Engineer: Which surface of the target does this nanobody cover? The target is bacterial 6-carboxy-5,6,7,8-tetrahydropterin synthase.

Target sequence: MYILKLKTGFSAAHQLTNAYDEKCNASIHGHNWKVLVEIKTEKLINNMVIDFKKIKEIIDELDHKNLNEVLDFEPTAELIAKYIYDKLVDFLLKNKKIEIIVTVWEADNASITYFE

Starting nanobody: QVQLVESGGGSVQAGGSLRLSCAASGNTSSIHAMGWFRQAPGKEREGVAALVKSDGSTYYADSVKGRFTVSLDNAKNTVYLQMNSLKPEDTALYYCAARLKISLSPLDDLEKYDYWGQGTQVTVSA

This is the structural model for those sequences.
């Protein structure tokens, strides 16, 4: 049994249109987003859990972007975590013996974890 | 601006195969993903298959998994839909579409596709 843990991140701006408070809102904010990817599997492919470059490719789509311009969904930490999760699942061909957990920090003090 | 032209439609008996092509021209470097959609008479347009250009990821409707394959020829900016084991229920007008933005649901958000072809007819007889 192997567990990959990869800590990475990207710098990106976003603007949330459905903020809880209309005054809290709608300004574009830049963040240094942190991402932890965890992948648990019994099987290796080419002697690896996953090539780290594949995870980097997913993150690079988001890096140095205005997320509202490149994403067609609201760029919340929750939906960004789900997006990264879904890309990893698709790449790994949805092997049922693979467990994937994605954690995203928009700020240092709080994170969102997505898994299924 | 992007133009999409479908070809390869036609009539075939159930169990047969067809290959659809969609040639993209214009500002094709702006395309994030290309997809195939279909509309049967009296039904709403539905997603069939999609392909993300940057990494080759593919997405399929459950009704076509294992029978249809989407692929890309980057040199020709042409996406293909190989349709095998065709059923009468696959009879529809098939559209190629292209989108510029990243999506959570490439097949489900038709309104997020920015460019559409005129369609090519596929008819599958029993």

Analyst: It covers a mostly helical patch and an adjoining loop, where acidic side chains and lysines mix with hydrophobic ones. Every structure and binding change here is a computed prediction, not an observation. Numbering runs sequentially along each chain, without an antibody scheme.

Engineer: The first mutant combines D55L, S57L and L110P. In the binder's CDR2, Asp55 forms salt bridges with target Lys54 and Lys87 but sits near Glu61, and Ser57 hydrogen-bonds to Lys87. Leu110 in CDR3 has no steady contact. Does it attach better?

Analyst: Yes, far better in the prediction, and it becomes the working design. Leu55 rests against target Lys54, Glu57, Ile58 and Phe91, and Leu57 against target Lys87, Asp90 and Phe91. Covering hydrophobic surface and relieving charge repulsion probably help, though the swaps arrive together.

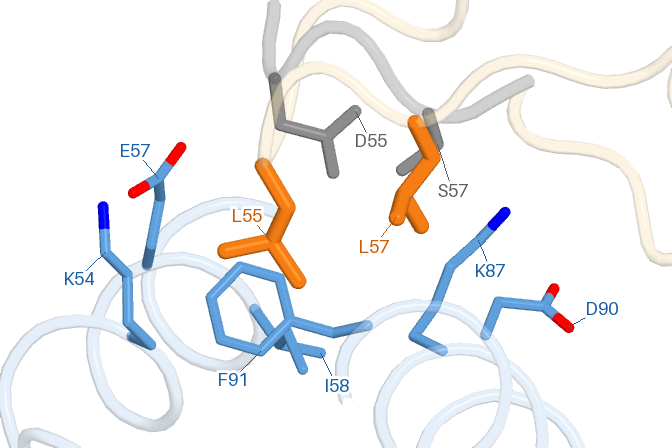
D55L and S57L near target Ile58, Lys87 and Phe91, with old side chains gray, new ones orange and target residues blue. Dashes in these pictures mark polar contacts in a single prediction; the text follows the consensus of the predictions, so the two can differ.

Engineer: Binder Ser54 hydrogen-bonds to target Glu61. Is S54E an upgrade or a downgrade?

Analyst: A predicted downgrade. Glu54 only grazes target Glu57, and the bond is gone. An acid probably sits poorly beside two glutamates.

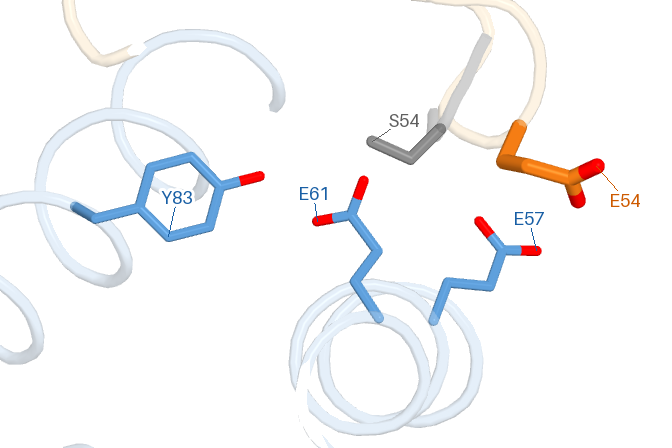
S54E with target Glu57, Glu61 and Tyr83.

Engineer: In CDR3, Ile102 touches target Glu61, Leu71 and Tyr83, Ser103 bonds to target Asp72, and Leu104 meets target Phe73 and Tyr83. With I102L, S103K and L104Y, is binding stronger or weaker?

Analyst: Much weaker, as modelled. No reliable binding arrangement emerges, so contacts cannot identify the cause.

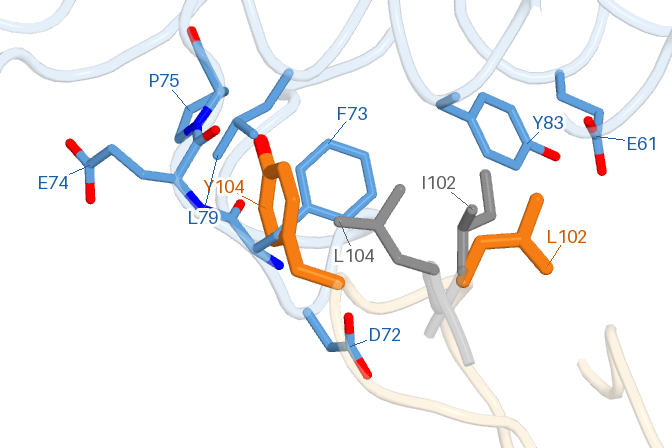
L104Y and I102L overlaid on the earlier design's pose, near target Glu61, Phe73 and Tyr83.

Engineer: K53R changes a binder residue without steady contact, while L55D and L57S remove the leucines covering target Phe91. How would you classify that mutant?

Analyst: Strongly affinity-reducing, by prediction. Asp55 and Ser57 recover their polar links to the target's lysines, and Arg53 finds no steady partner. Those links seem a poor substitute for hydrophobic packing.

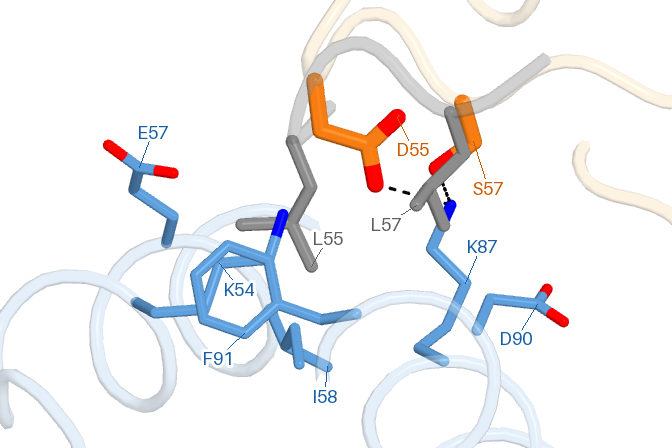
L55D and L57S with target Lys54, Lys87 and Phe91.

Engineer: Binder Tyr59 bonds to target Asp90, Lys101 lies along target Val70 to Asp72, and Leu104 touches target Phe73 and Tyr83. Do Y59D, K101N and L104N impair binding?

Analyst: Yes, predicted binding suffers badly, and the nanobody's placement is uncertain. An acid facing Asp90 or a polar group facing the aromatic rings could contribute.

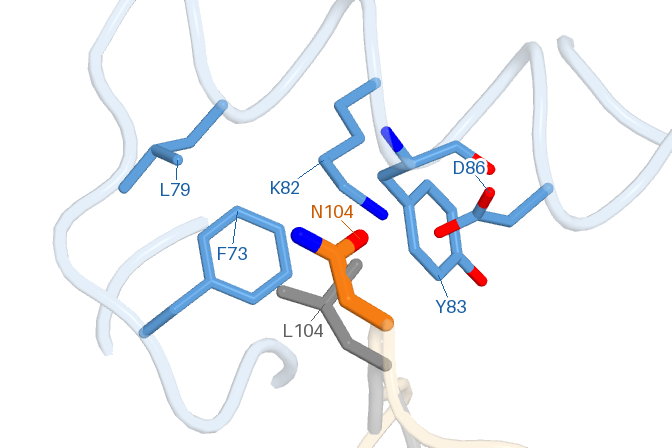
L104N with target Phe73, Leu79 and Tyr83.

Engineer: L57S alone replaces the leucine lying against target Lys87, Asp90 and Phe91. Does the binder attach better?

Analyst: No, it is expected to attach far less well. Ser57 scarcely reaches Phe91. This single swap suggests that the leucine's nonpolar bulk matters in its own right.

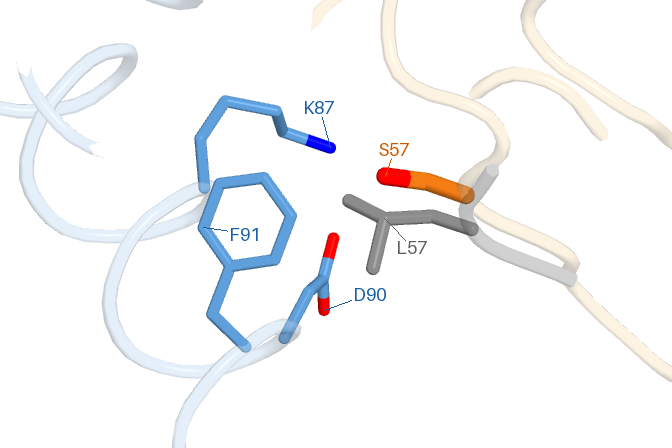
L57S with target Lys87, Asp90 and Phe91.

Engineer: L55H, Y59K and S103L change the leucine beside target Ile58 and Phe91, and the hydrogen-bond partners of target Asp90 and Asp72. Upgrade or downgrade?

Analyst: A large computed downgrade. With no dependable pose, I cannot divide the loss among the swaps.

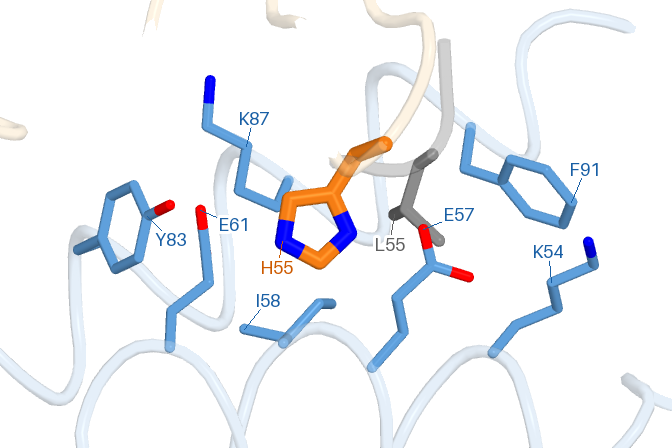
L55H overlaid on the earlier design's pose, near target Ile58, Glu61 and Phe91.

Engineer: Binder Val52 grazes target Lys87, Lys101 follows the target's loop, and Leu104 meets target Phe73 and Tyr83. Stronger or weaker with V52A, K101L and L104F?

Analyst: Far weaker in the prediction. The complex is too uncertain for its contacts to explain why.

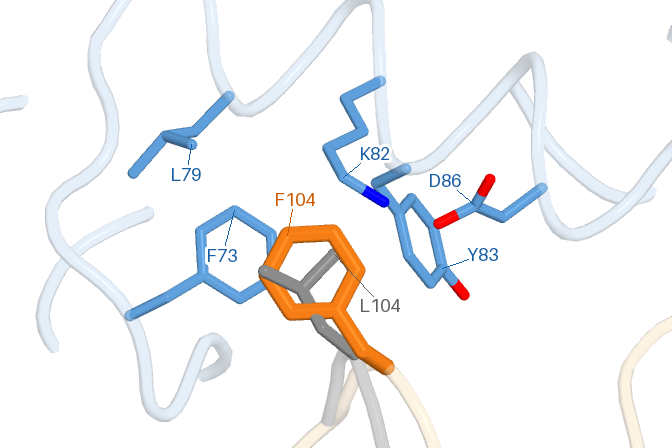
L104F with target Phe73, Lys82 and Tyr83.

Engineer: Classify V52T, L55G and L57S, which replace that same valine and both binder leucines over target Phe91.

Analyst: Sharply affinity-reducing, as computed. Thr52 bonds to target Lys87 and Ser57 to target Lys87 and Asp90, while Gly55 hardly touches the target. Added hydrogen bonds apparently fail to repay the lost packing.

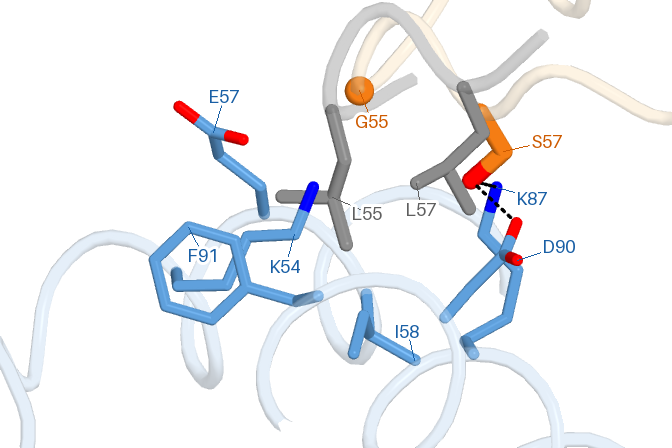
L55G and L57S with target Ile58, Asp90 and Phe91.

Engineer: Binder Ser54 and Ser103 bond to target Glu61 and Asp72 respectively, and Leu55 covers target Ile58. Do S54N, L55T and S103Y impair binding?

Analyst: Yes, severely, according to the prediction. Larger replacements for the serines might crowd the interface, but there is no trustworthy pose to check.

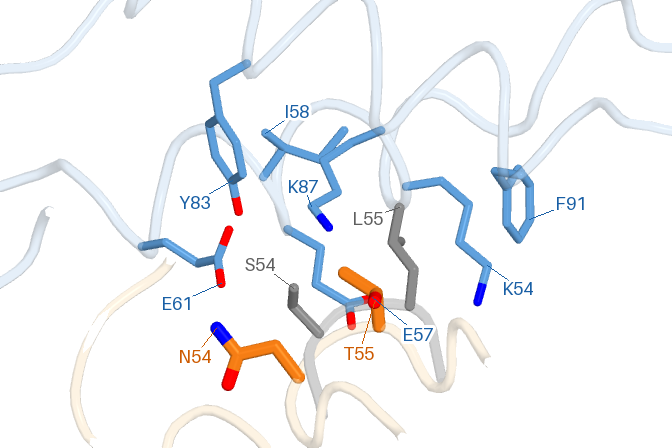
L55T and S54N overlaid on the earlier design's pose, near target Glu57, Ile58 and Glu61.

Engineer: S54Y, S103Y and L104R replace those same serines and the leucine against target Phe73 and Tyr83. Does this mutant attach better?

Analyst: No, modelled attachment is far poorer, and its position is unresolved. Three bulkier side chains may be hard to accommodate.

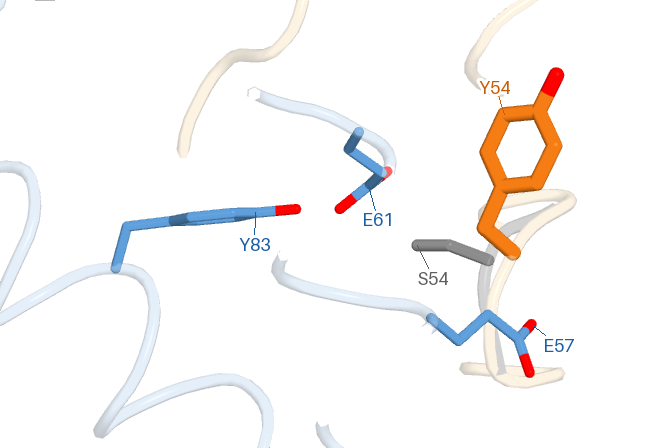
S54Y overlaid on the earlier design's pose, near target Glu57, Glu61 and Tyr83.

Engineer: Take L104Y alone, at that contact with target Phe73 and Tyr83. Upgrade or downgrade?

Analyst: A predicted upgrade, and it joins the working design. Tyr104 keeps both aromatic neighbours, reaches target Lys82 and Asp86, and hydrogen-bonds to the backbone of target Leu79. Its longer reach and hydroxyl probably help. The earlier loss with I102L and S103K therefore likely involves one or both of those swaps.

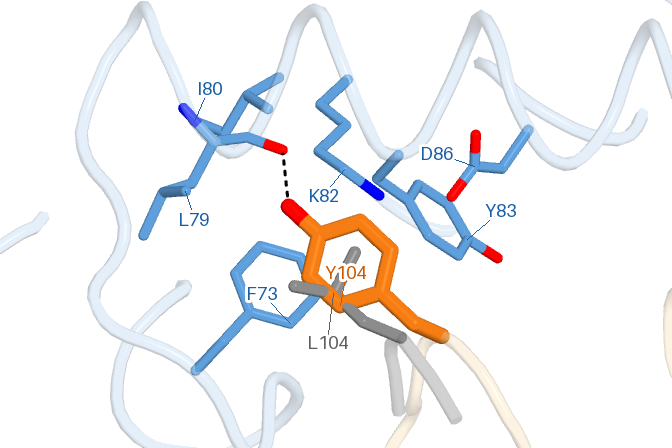
L104Y with target Phe73, Leu79, Lys82, Tyr83 and Asp86.

Engineer: Binder Leu57 now rests on target Asp90 and Phe91. Is binding stronger or weaker with L57Y?

Analyst: Weaker, as modelled. Tyr57 keeps those contacts and bonds to the backbone of target Lys87, but binder Leu55 loses touch with Phe91. The ring may disturb its neighbour's packing.

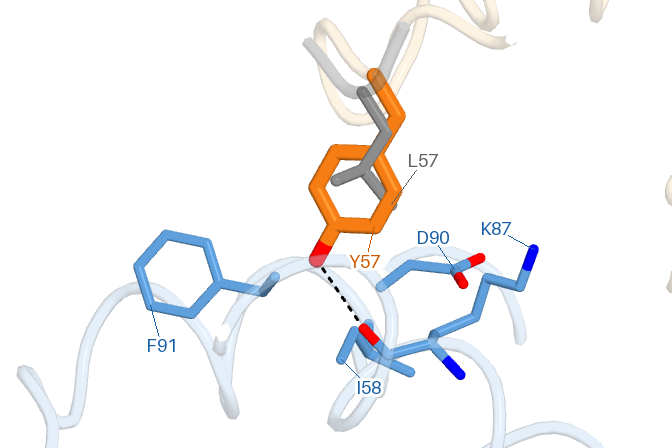
L57Y with target Ile58, Lys87, Asp90 and Phe91.

Engineer: Binder Val52 now just brushes target Glu61. How does V52L classify?

Analyst: About neutral for predicted affinity, so valine stays. Leu52 only skims target Lys87, suggesting a peripheral position. Binder Ser54 loses its contact with Glu61 at little apparent cost.

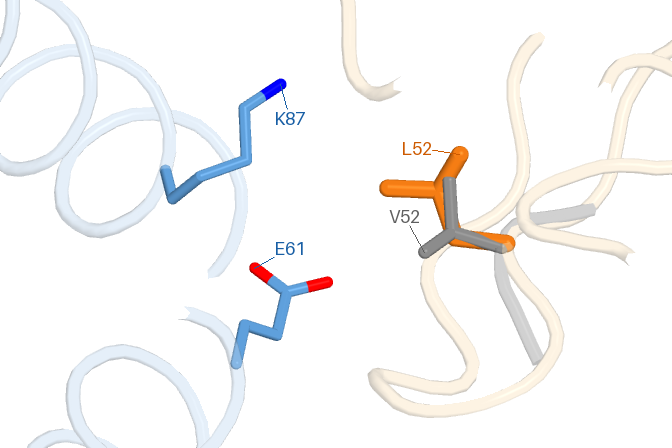
V52L with target Glu61 and Lys87.

Engineer: Binder Tyr59 bonds to target Lys87 and Asp90 and leans on the latter. Does Y59R impair binding?

Analyst: Yes, the computed loss is large, although Arg59 forms a salt bridge with Asp90. Charge pairing probably cannot replace the ring's packing and hydrogen bonds, especially near a positive lysine.

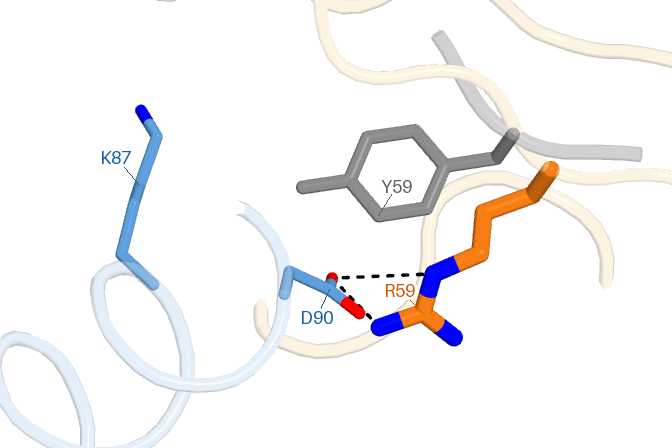
Y59R with target Lys87 and Asp90.

Engineer: Consider L57S, Y104L and S105R. Binder Leu57 covers target Asp90 and Phe91, Tyr104 sits among target Phe73, Tyr83 and Asp86, and Ser105 has no steady partner. Does it attach better?

Analyst: No, far less well by prediction, with no reliable pose. L57S is already costly alone, making it a plausible contributor.

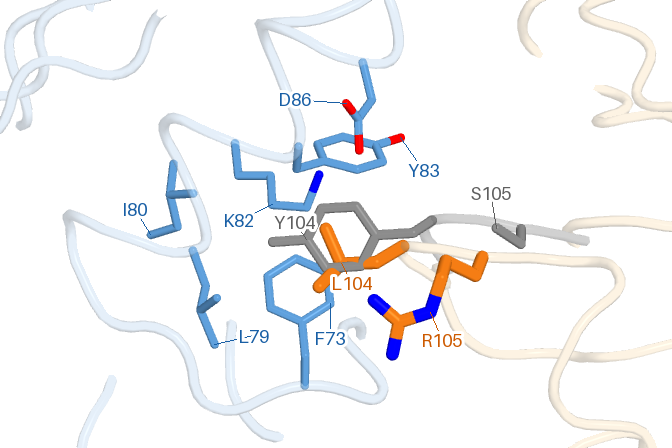
Y104L and S105R with target Phe73, Tyr83 and Asp86.

Engineer: Y104L, D108G and D114S replace that same tyrosine and two CDR3 aspartates without steady contacts. Upgrade or downgrade?

Analyst: An upgrade in the prediction, and this becomes the working design. Leu104 retains only target Phe73 and Tyr83, binder Ser103 regains its bond to target Asp72, and Gly108 and Ser114 make no lasting contact. Contacts do not readily explain the gain. Less negative charge near an acidic target, or altered loop flexibility, might, but neither aspartate swap is isolated.

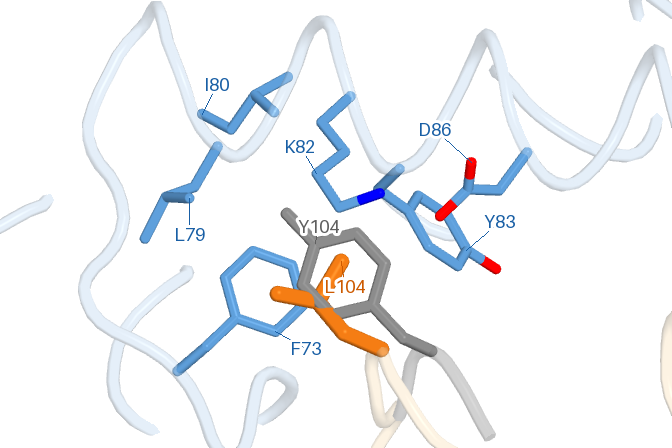
Y104L with target Phe73, Leu79 and Tyr83.

Engineer: Which design is best overall?

Analyst: That one, predicted to bind far better than the start. It carries D55L, S57L, D108G, L110P and D114S.

Final sequence: QVQLVESGGGSVQAGGSLRLSCAASGNTSSIHAMGWFRQAPGKEREGVAALVKSLGLTYYADSVKGRFTVSLDNAKNTVYLQMNSLKPEDTALYYCAARLKISLSPLGDPEKYSYWGQGTQVTVSA

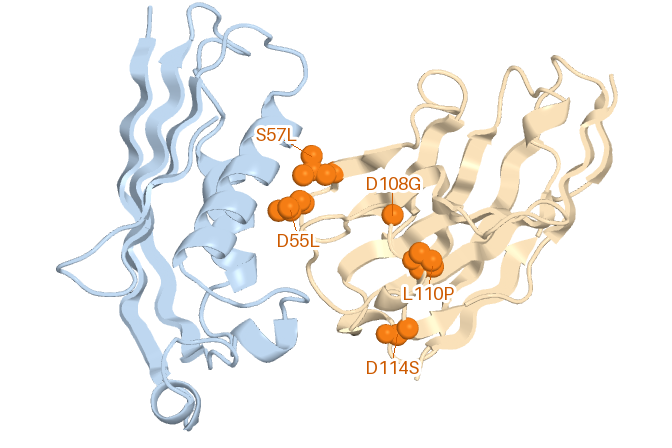
The final complex, with the target pale blue, the binder pale orange and side chains that differ from the start as orange spheres.

Engineer: So what does this target want from a binder?

Analyst: The predictions favor leucines at binder positions 55 and 57, covering the patch around target Ile58 and Phe91, with the clearest evidence for 57. Beside them, they favor a small serine at 54 facing target Glu61, and tyrosine at 59 facing target Lys87 and Asp90.

In CDR3, the favored design lays Lys101, Ile102 and Ser103 along target Val70 to Asp72, with Ile102 pairing backbone to backbone, though none is varied alone. Binder position 104 suits leucine or tyrosine against target Phe73 and Tyr83, and fewer acids elsewhere in CDR3 may help.

The predictions argue against glutamate at binder position 54, serine or tyrosine at 57, arginine at 59, and giving up hydrophobic packing merely to add salt bridges or hydrogen bonds.